Researcher: The target is a NUDIX domain-containing protein from Actinomycetes.

Target sequence: MEPSKHFGVYAVWRQDGRIVLVRKARGPYVGLLDLPGGSPEPGESELMTLRRELQEECGVELVRVVDSAVFEFQVDRDSFARSIDFTHSGVVSRVEVASDVVEDITAEDARGVVLATAADAGMFSPLVVEALRHFPDLAP

Starting minibinder sequence: SPFSPRYRRKREDLQSLYENGQDLLKEAREAGDARTAARLEPALEEARVFLQDGEDRRELQEVLGRVANVVFEAKPQSPSFRAYQALMAR

Co-folded model of the target and the binder:
């Protein structure tokens, strides 16, 4: 079992009492609902990364970062319950965005945006749970 | 590759779903879960054909969506669900 690591920057906020998530098409969280975000590209600050990822994944403009938490945790099972040795680290930020997202429930894009409620919690990624630990008032 | 970075990422997504879906199909067959196998088989065949012969961007997007729906419906519950329940019980 080969160890792997991933660093990313992520955003968490609510729209109409639901948490804005994206469905993962790759990696250890494939098929799960995860926070919008990703890794910096060469030359990007964390803020630039967050702005780019929100535009690409959710079609929204970042207005401001309200609060942030640094995280690091181990994941020993992927989304298909296979054994892995994965370290997930990064920064999760509570944010404000300029517009509402449009939920893509047609599933024409594997990475569609989902406005999630507590009923969706069986599909939350470990990162979503970590973010709710830091920002429990955002729990749907 | 002569395709855009966005197109290549979507193609990698489809490859990933195909590989994970094949694992689910194997498990369904071994468990005798004929219903799950019957849902997975045509979706995975569609993915296989596109990955081998397809190039059209709109078709990729449509195939990706259909395959994703089938694979995600068949996957197990998140391993983090117990941690979520524990967090919410506080």
């Amino acid at each position: 079992m080969e160890p792997s690591k991933h660093f990313g920057v992520y955003a968490v906020w609510r729209q109409d009492g639901r948490i804005v998530l994206v469905r993962k098409a790759r990696g250890p969280y494939v098929g799960l609902l995860d926070l919008p975000g990703g890794s910096p590209e060469p030359g990007e600050s964390e803020l630039m990364t967050l702005r780019r990822e929100l535009q690409e994944e959710c079609g929204v403009e970042l207005v401001r970062v309200v609060d942030s938490a640094v995280f690091e945790f181990q994941v020993d099972r992927d989304s298909f319950a296979r054994s892995i040795d994965f370290t997930h680290s990064g920064v999760v930020s509570r944010v404000e965005v300029a517009s509402d997202v449009v939920e893509d429930i047609t599933a024409e894009d594997a990475r569609g945006v989902v406005l999630a409620t507590a009923a969706d919690a069986g599909m939350f990624s470990p990162l979503v749970v970590e973010a709710l630990r830091h920002f429990p008032d955002l729990a749907p | 590759s002569p395709f855009s970075p966005r197109y290549r990422r979507k193609r990698e997504d489809l490859q990933s779903l195909y590989e994970n879906g094949q694992d689910l199909l194997k498990e369904a067959r071994e468990a005798g879960d004929a219903r799950t196998a019957a849902r997975l088989e045509p979706a995975l065949e569609e993915a296989r054909v596109f990955l081998q012969d397809g190039e059209d961007r709109r078709e990729l997007q449509e195939v990706l969506g259909r395959v994703a729906n089938v694979v995600f419906e068949a996957k197990p519950q998140s391993p983090s669900f117990r941690a979520y329940q524990a967090l919410m019980a506080r």

Modeller: Every structure and binding effect here is a computed prediction rather than a measurement.

Researcher: What does Asp13→Gly do in the binder's first helix?

Modeller: The mutant is predicted to bind worse, so the starting design remains the template. Asp13 rests against target Ala25 and forms a salt bridge with target Arg26, whereas glycine only grazes the surface. The binder shifts and its Glu12 also loses a bridge to Arg26, suggesting that Asp13 helps position this helix.

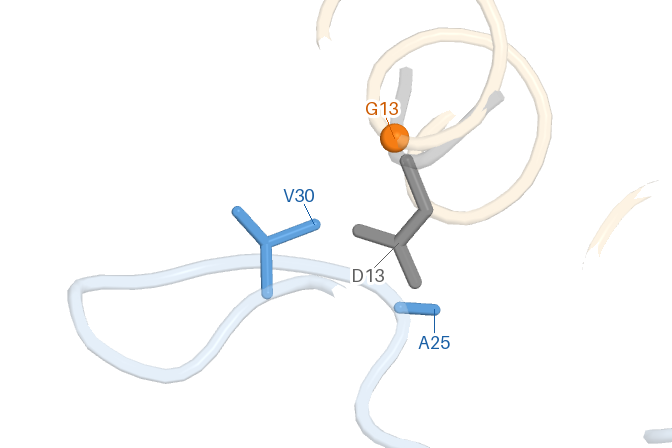
Asp13→Gly near target Ala25 and Val30, with the old binder laid onto the new pose, the old side chain gray, the new residue orange and target residues blue. Throughout, dashed lines are the polar contacts of just the one model drawn; a bond that most other predictions lack is treated as absent in the text.

Researcher: And Asn20→Gln, further along that helix?

Modeller: It is predicted to be neutral and is not kept. The longer amide still hydrogen-bonds to target Arg82, while its packing moves from target Phe80 to Val30, apparently an even trade.

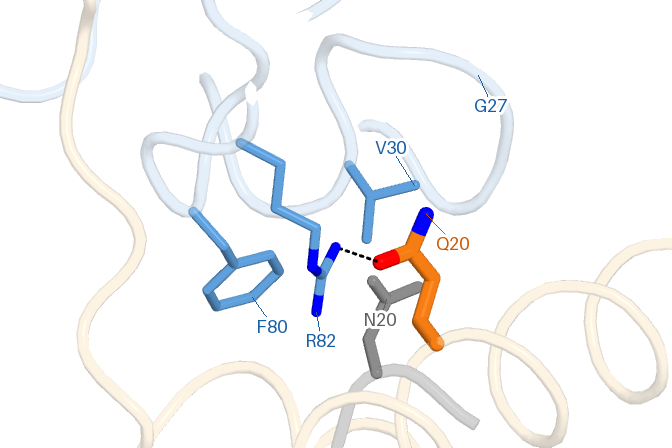
Asn20→Gln with target Gly27, Val30, Phe80 and Arg82.

Researcher: How does Phe81→Leu fare in the fourth helix?

Modeller: It is predicted to be tolerated, with no gain to carry forward. Phenylalanine lies against target Ala121 and Gly122, and leucine retains the Gly122 contact. A smaller hydrophobic side chain seems sufficient in this pose.

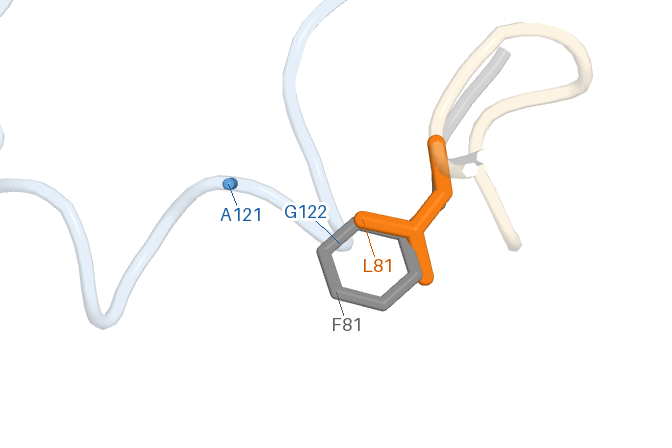
Phe81→Leu beside target Ala121 and Gly122.

Researcher: What about Asp13→Leu + Leu17→Tyr in the first helix?

Modeller: The pair is predicted to be very damaging. Leu13 gives up the salt bridge to target Arg26 and meets target Arg23 as the binder shifts. Position 17, previously in faint contact, now lays a ring against target Gly31 and Phe80. The lost charge pairing may matter, but the two mutations' effects cannot be separated.

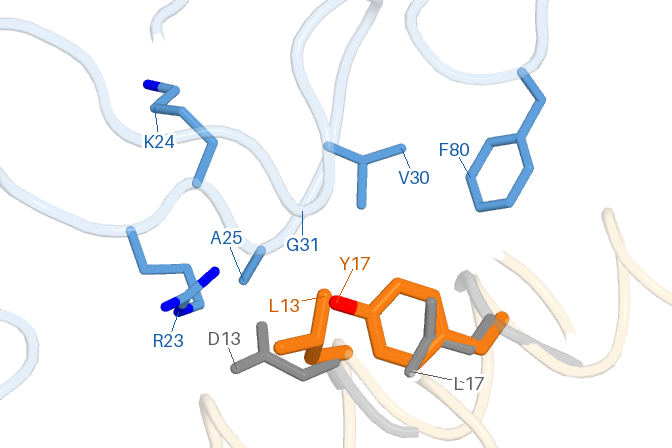
Asp13→Leu + Leu17→Tyr near target Arg23, Ala25, Gly31 and Phe80, with the old binder laid onto the new pose.

Researcher: What happens with Asn20→Arg + Tyr84→Arg?

Modeller: This mutant is predicted to bind far worse. In the template, Asn20 contacts target Phe80 and Arg82, while Tyr84 in the fourth helix covers target Ala121, Phe124 and Leu132. Arginine could be unwelcome beside either a positive charge or a hydrophobic patch, but the mutant has no reliable placement to show which.

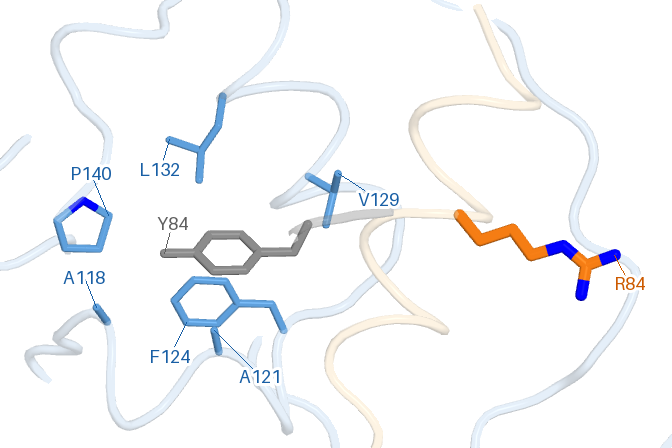
Tyr84→Arg, laid onto the earlier pose, near target Ala121, Phe124 and Leu132.

Researcher: And Ser78→Met, in the loop before the binder's fourth helix?

Modeller: That is predicted to be strongly deleterious. Serine nestles against target Leu32 and Met123 and hydrogen-bonds to the target backbone at Gly122 and Phe124. Methionine touches target Leu32 and Ser79 but makes neither bond. The loop probably needs a small polar residue to sit this close.

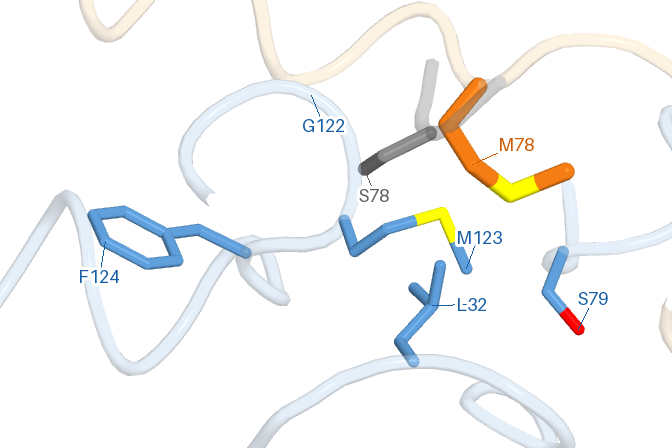
Ser78→Met among target Leu32, Ser79, Gly122, Met123 and Phe124.

Researcher: What does Val71→Tyr do in the third helix?

Modeller: It is far inferior by the score. Valine sits against target Phe80, and the much larger tyrosine may not fit there. That remains an inference, because the mutant's position on the target is uncertain.

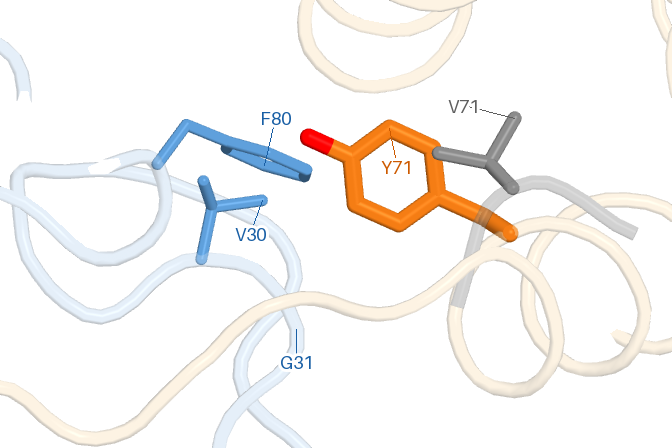
Val71→Tyr with target Val30, Gly31 and Phe80.

Researcher: How about Asp13→Thr + Leu87→His?

Modeller: Together they are predicted to be very harmful. They remove both the charge that pairs with target Arg26 and a fourth-helix leucine lying against target Leu132 and Arg133. No dependable pose emerges, and either loss could contribute.

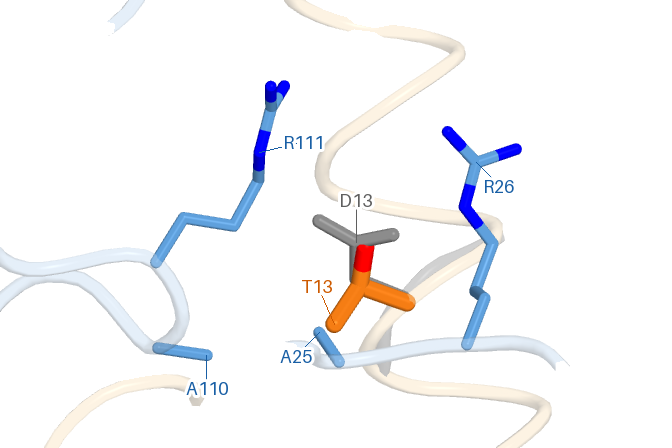
Asp13→Thr, laid onto the earlier pose, near target Ala25, Arg26, Ala110 and Arg111.

Researcher: What comes of Glu62→Arg + Ala83→Glu?

Modeller: This mutant is predicted to bind better and becomes the template. Position 62, in the third helix, has no persistent target contact before or after. In the fourth helix, Ala83 skims target Val129, and glutamate only brushes target Val129 and Arg133. These contacts do not explain the gain.

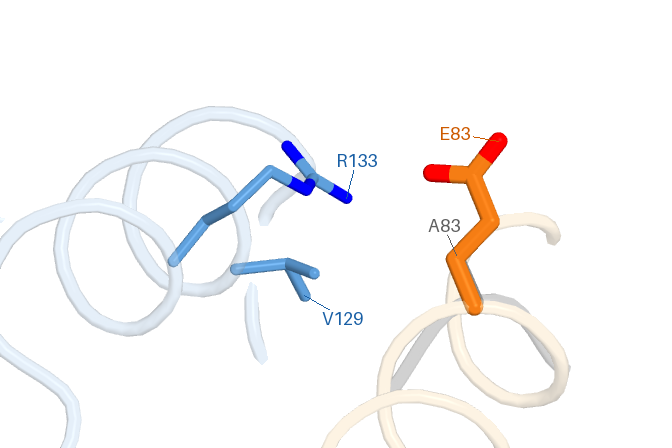
Ala83→Glu near target Val129 and Arg133.

Researcher: And Gln77→Ser + Pro79→Asp, on either side of the binder's Ser78?

Modeller: The pair is predicted to be deleterious. Position 77 trades packing against target Gly122 for a backbone hydrogen bond with target Ser79. Proline's contact with target Arg77 disappears, and aspartate forms no lasting salt bridge in its place. Binder Ser80 also loses its bond to the backbone of target Phe124, so the whole turn may be seated less well.

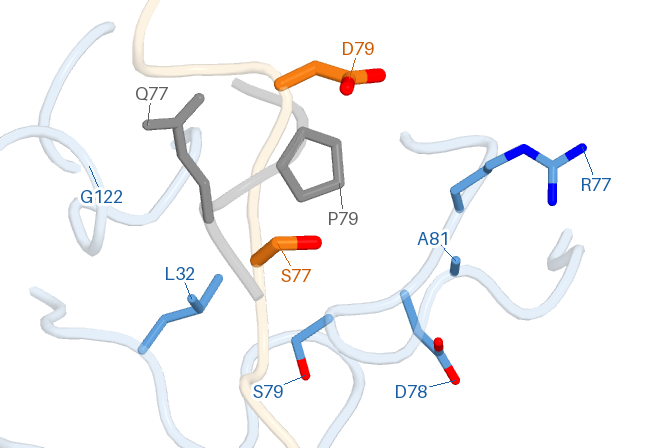
Gln77→Ser + Pro79→Asp with target Arg77, Ser79 and Gly122.

Researcher: What does Tyr84→Leu do?

Modeller: It is predicted to bind worse than the template. Leucine keeps the contacts with target Ala121 and Phe124 but reaches Val129 instead of Leu132. Hydrophobic character alone seems not to replace the broad tyrosine ring.

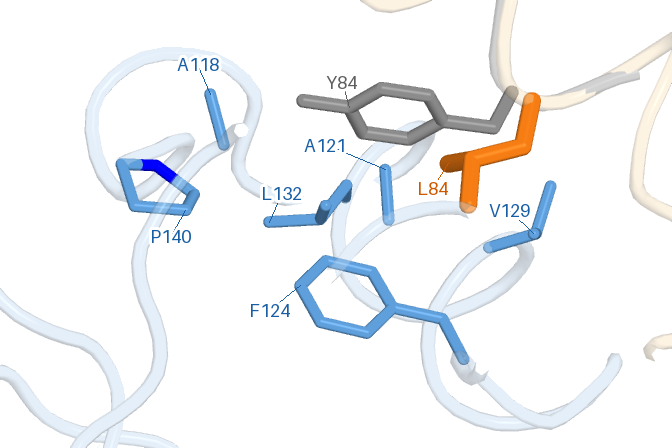
Tyr84→Leu among target Ala121, Phe124, Val129 and Leu132.

Researcher: How does Asp23→Pro fare in the first helix?

Modeller: It is predicted to be advantageous and joins the template. The salt bridge to target Arg82 goes, and proline makes no stable contact, but binder Asn20 gains target Val30 and binder Phe72 gains target Leu32. Proline usually disturbs a helix, and here a local adjustment may improve packing elsewhere.

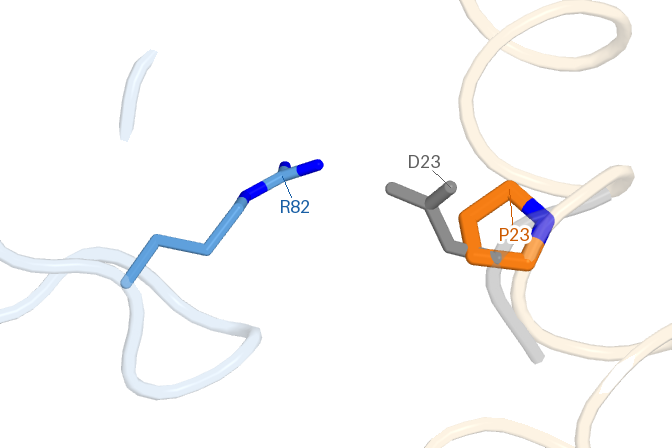
Asp23→Pro beside target Arg82.

Researcher: What about Arg62→Lys + Ser78→Gln?

Modeller: The mutant is predicted to bind much worse. Lys62 preserves the charge and, like arginine, has no lasting target contact. Gln78 bonds to the backbone of target Ser79 but loses serine's bonds to target Gly122 and Phe124. The resemblance to Ser78→Met points toward the loop, though this pair does not isolate it.

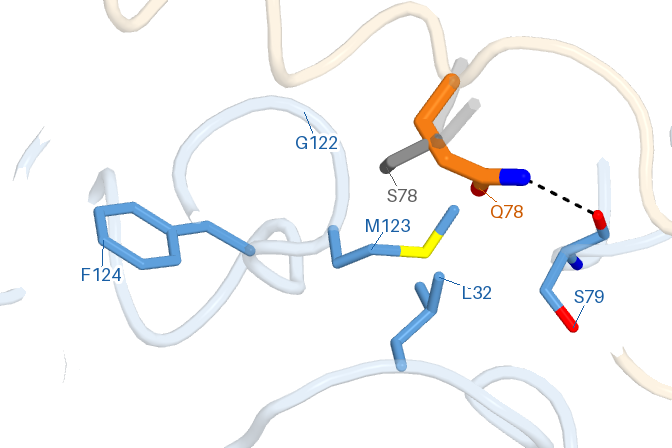
Ser78→Gln with target Leu32, Ser79, Gly122, Met123 and Phe124.

Researcher: And Arg62→Ser alone?

Modeller: By the score it is inferior, so Arg62 stays. Neither side chain consistently reaches the target. First-helix contacts rearrange, with binder Leu17 leaving target Ala25 and binder Asn20 leaving target Val30, but no direct contact explains the preference for arginine.

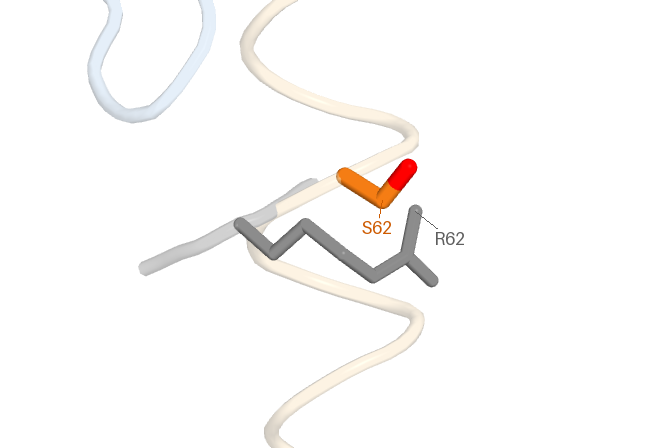
Arg62→Ser, with no target residue close enough to be drawn.

Researcher: What happens with Phe72→Leu in the third helix?

Modeller: It is predicted to be highly damaging. The phenyl ring spans target Arg23, Lys24, Gly31 and Leu32, and leucine retains only Gly31. This surface appears to need a large, flat side chain.

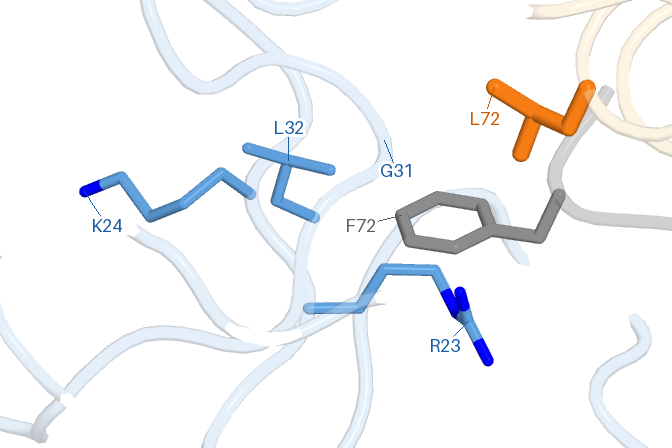
Phe72→Leu against target Arg23, Lys24, Gly31 and Leu32.

Researcher: How about Met88→Val, near the binder's C-terminus?

Modeller: That mutation is predicted to be harmful. Methionine rests on target Ala139, which valine scarcely reaches. The shorter reach may be responsible, and a β-branched residue also tends to suit a helix less well.

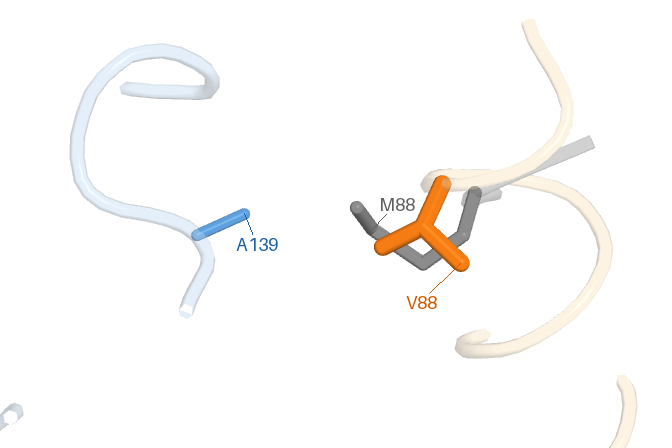
Met88→Val beside target Ala139.

Researcher: What does Phe72→Trp do?

Modeller: It is predicted to be beneficial, and this mutant becomes the template. Tryptophan keeps target Arg23 and Lys24, exchanges Gly31 and Leu32 for Gly112, and hydrogen-bonds to the Lys24 backbone. Its larger ring carries an NH donor that phenylalanine lacks, which plausibly helps.

The binder also shifts, so the gain may be distributed. Its Arg6 now meets target Glu56, its Arg9 forms a salt bridge with target Glu41, and its Pro23 reaches target Phe80, while its Asn20 loses the bond to target Arg82.

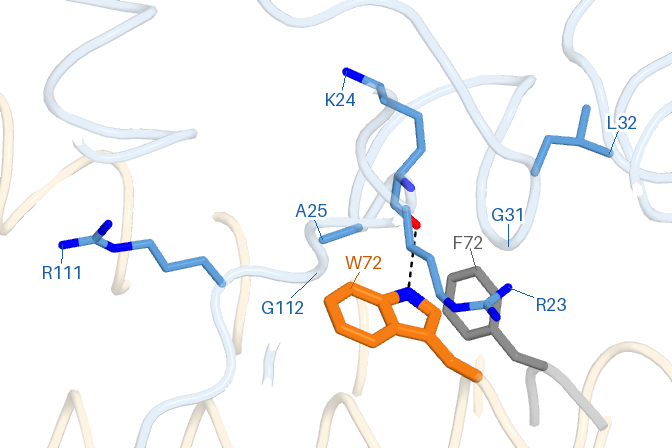
Phe72→Trp near target Arg23, Lys24, Gly31, Leu32 and Gly112, with the old binder laid onto the new pose.

Researcher: And Tyr84→Lys?

Modeller: This mutant is predicted to bind far worse and is not kept. In the shifted template, Tyr84 lies across target Leu32, Arg77, Asp78, Ser79 and Ala81. Lysine keeps much of that loop contact and bonds to the Arg77 backbone, but loses Leu32. Binder Trp72 also stops packing against target Lys24. As with the other replacements at 84, the missing aromatic ring is a plausible cause.

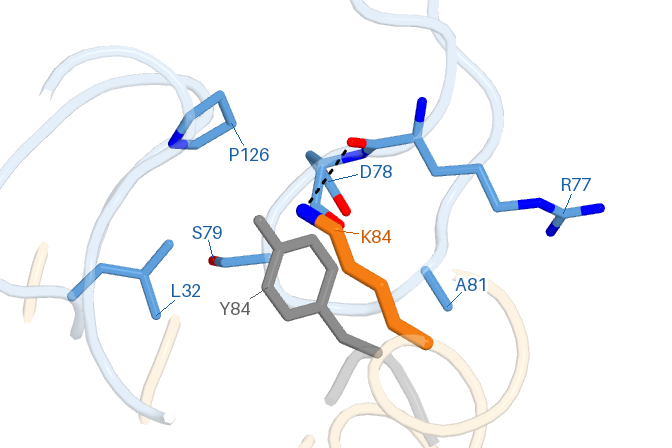
Tyr84→Lys among target Leu32, Arg77, Asp78, Ser79 and Ala81.

Researcher: Which design is best overall?

Modeller: The one carrying Asp23→Pro + Glu62→Arg + Phe72→Trp + Ala83→Glu. It is predicted to bind far better than the start, with a confidently modelled interface.

Final sequence: SPFSPRYRRKREDLQSLYENGQPLLKEAREAGDARTAARLEPALEEARVFLQDGEDRRELQRVLGRVANVVWEAKPQSPSFREYQALMAR

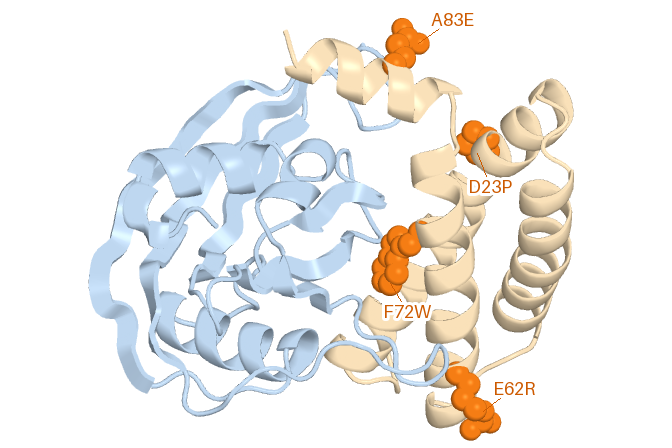
The whole final complex, with the target pale blue, the binder pale orange and side chains that differ from the start as orange spheres.

Researcher: What does this target want from a binder?

Modeller: The predictions favor large aromatics at binder positions 72 and 84: tryptophan against target Arg23 and Lys24, with a backbone hydrogen bond, and tyrosine across target Leu32 and the loop around Ser79. On the first helix, they favor aspartate at 13, which joins binder Glu12 in pairing with target Arg26. In the final pose, binder Arg9 pairs with target Glu41 and Glu56, and binder Asn20, Pro23 and Leu24 gather around target Phe80.

Before the pose shifts with Trp72, the predictions also favor compact valine at binder position 71, small polar serine at 78 and long methionine at 88, while tolerating glutamine at 20 and leucine at 81. Arginine at 62 is preferred to serine despite having no clear partner.

They argue against removing the acid at 13, adding bulk at 71 or 78, changing binder Gln77 and Pro79 together to serine and aspartate, shortening the side chain at 88, or giving up the aromatic ring at 72 or 84.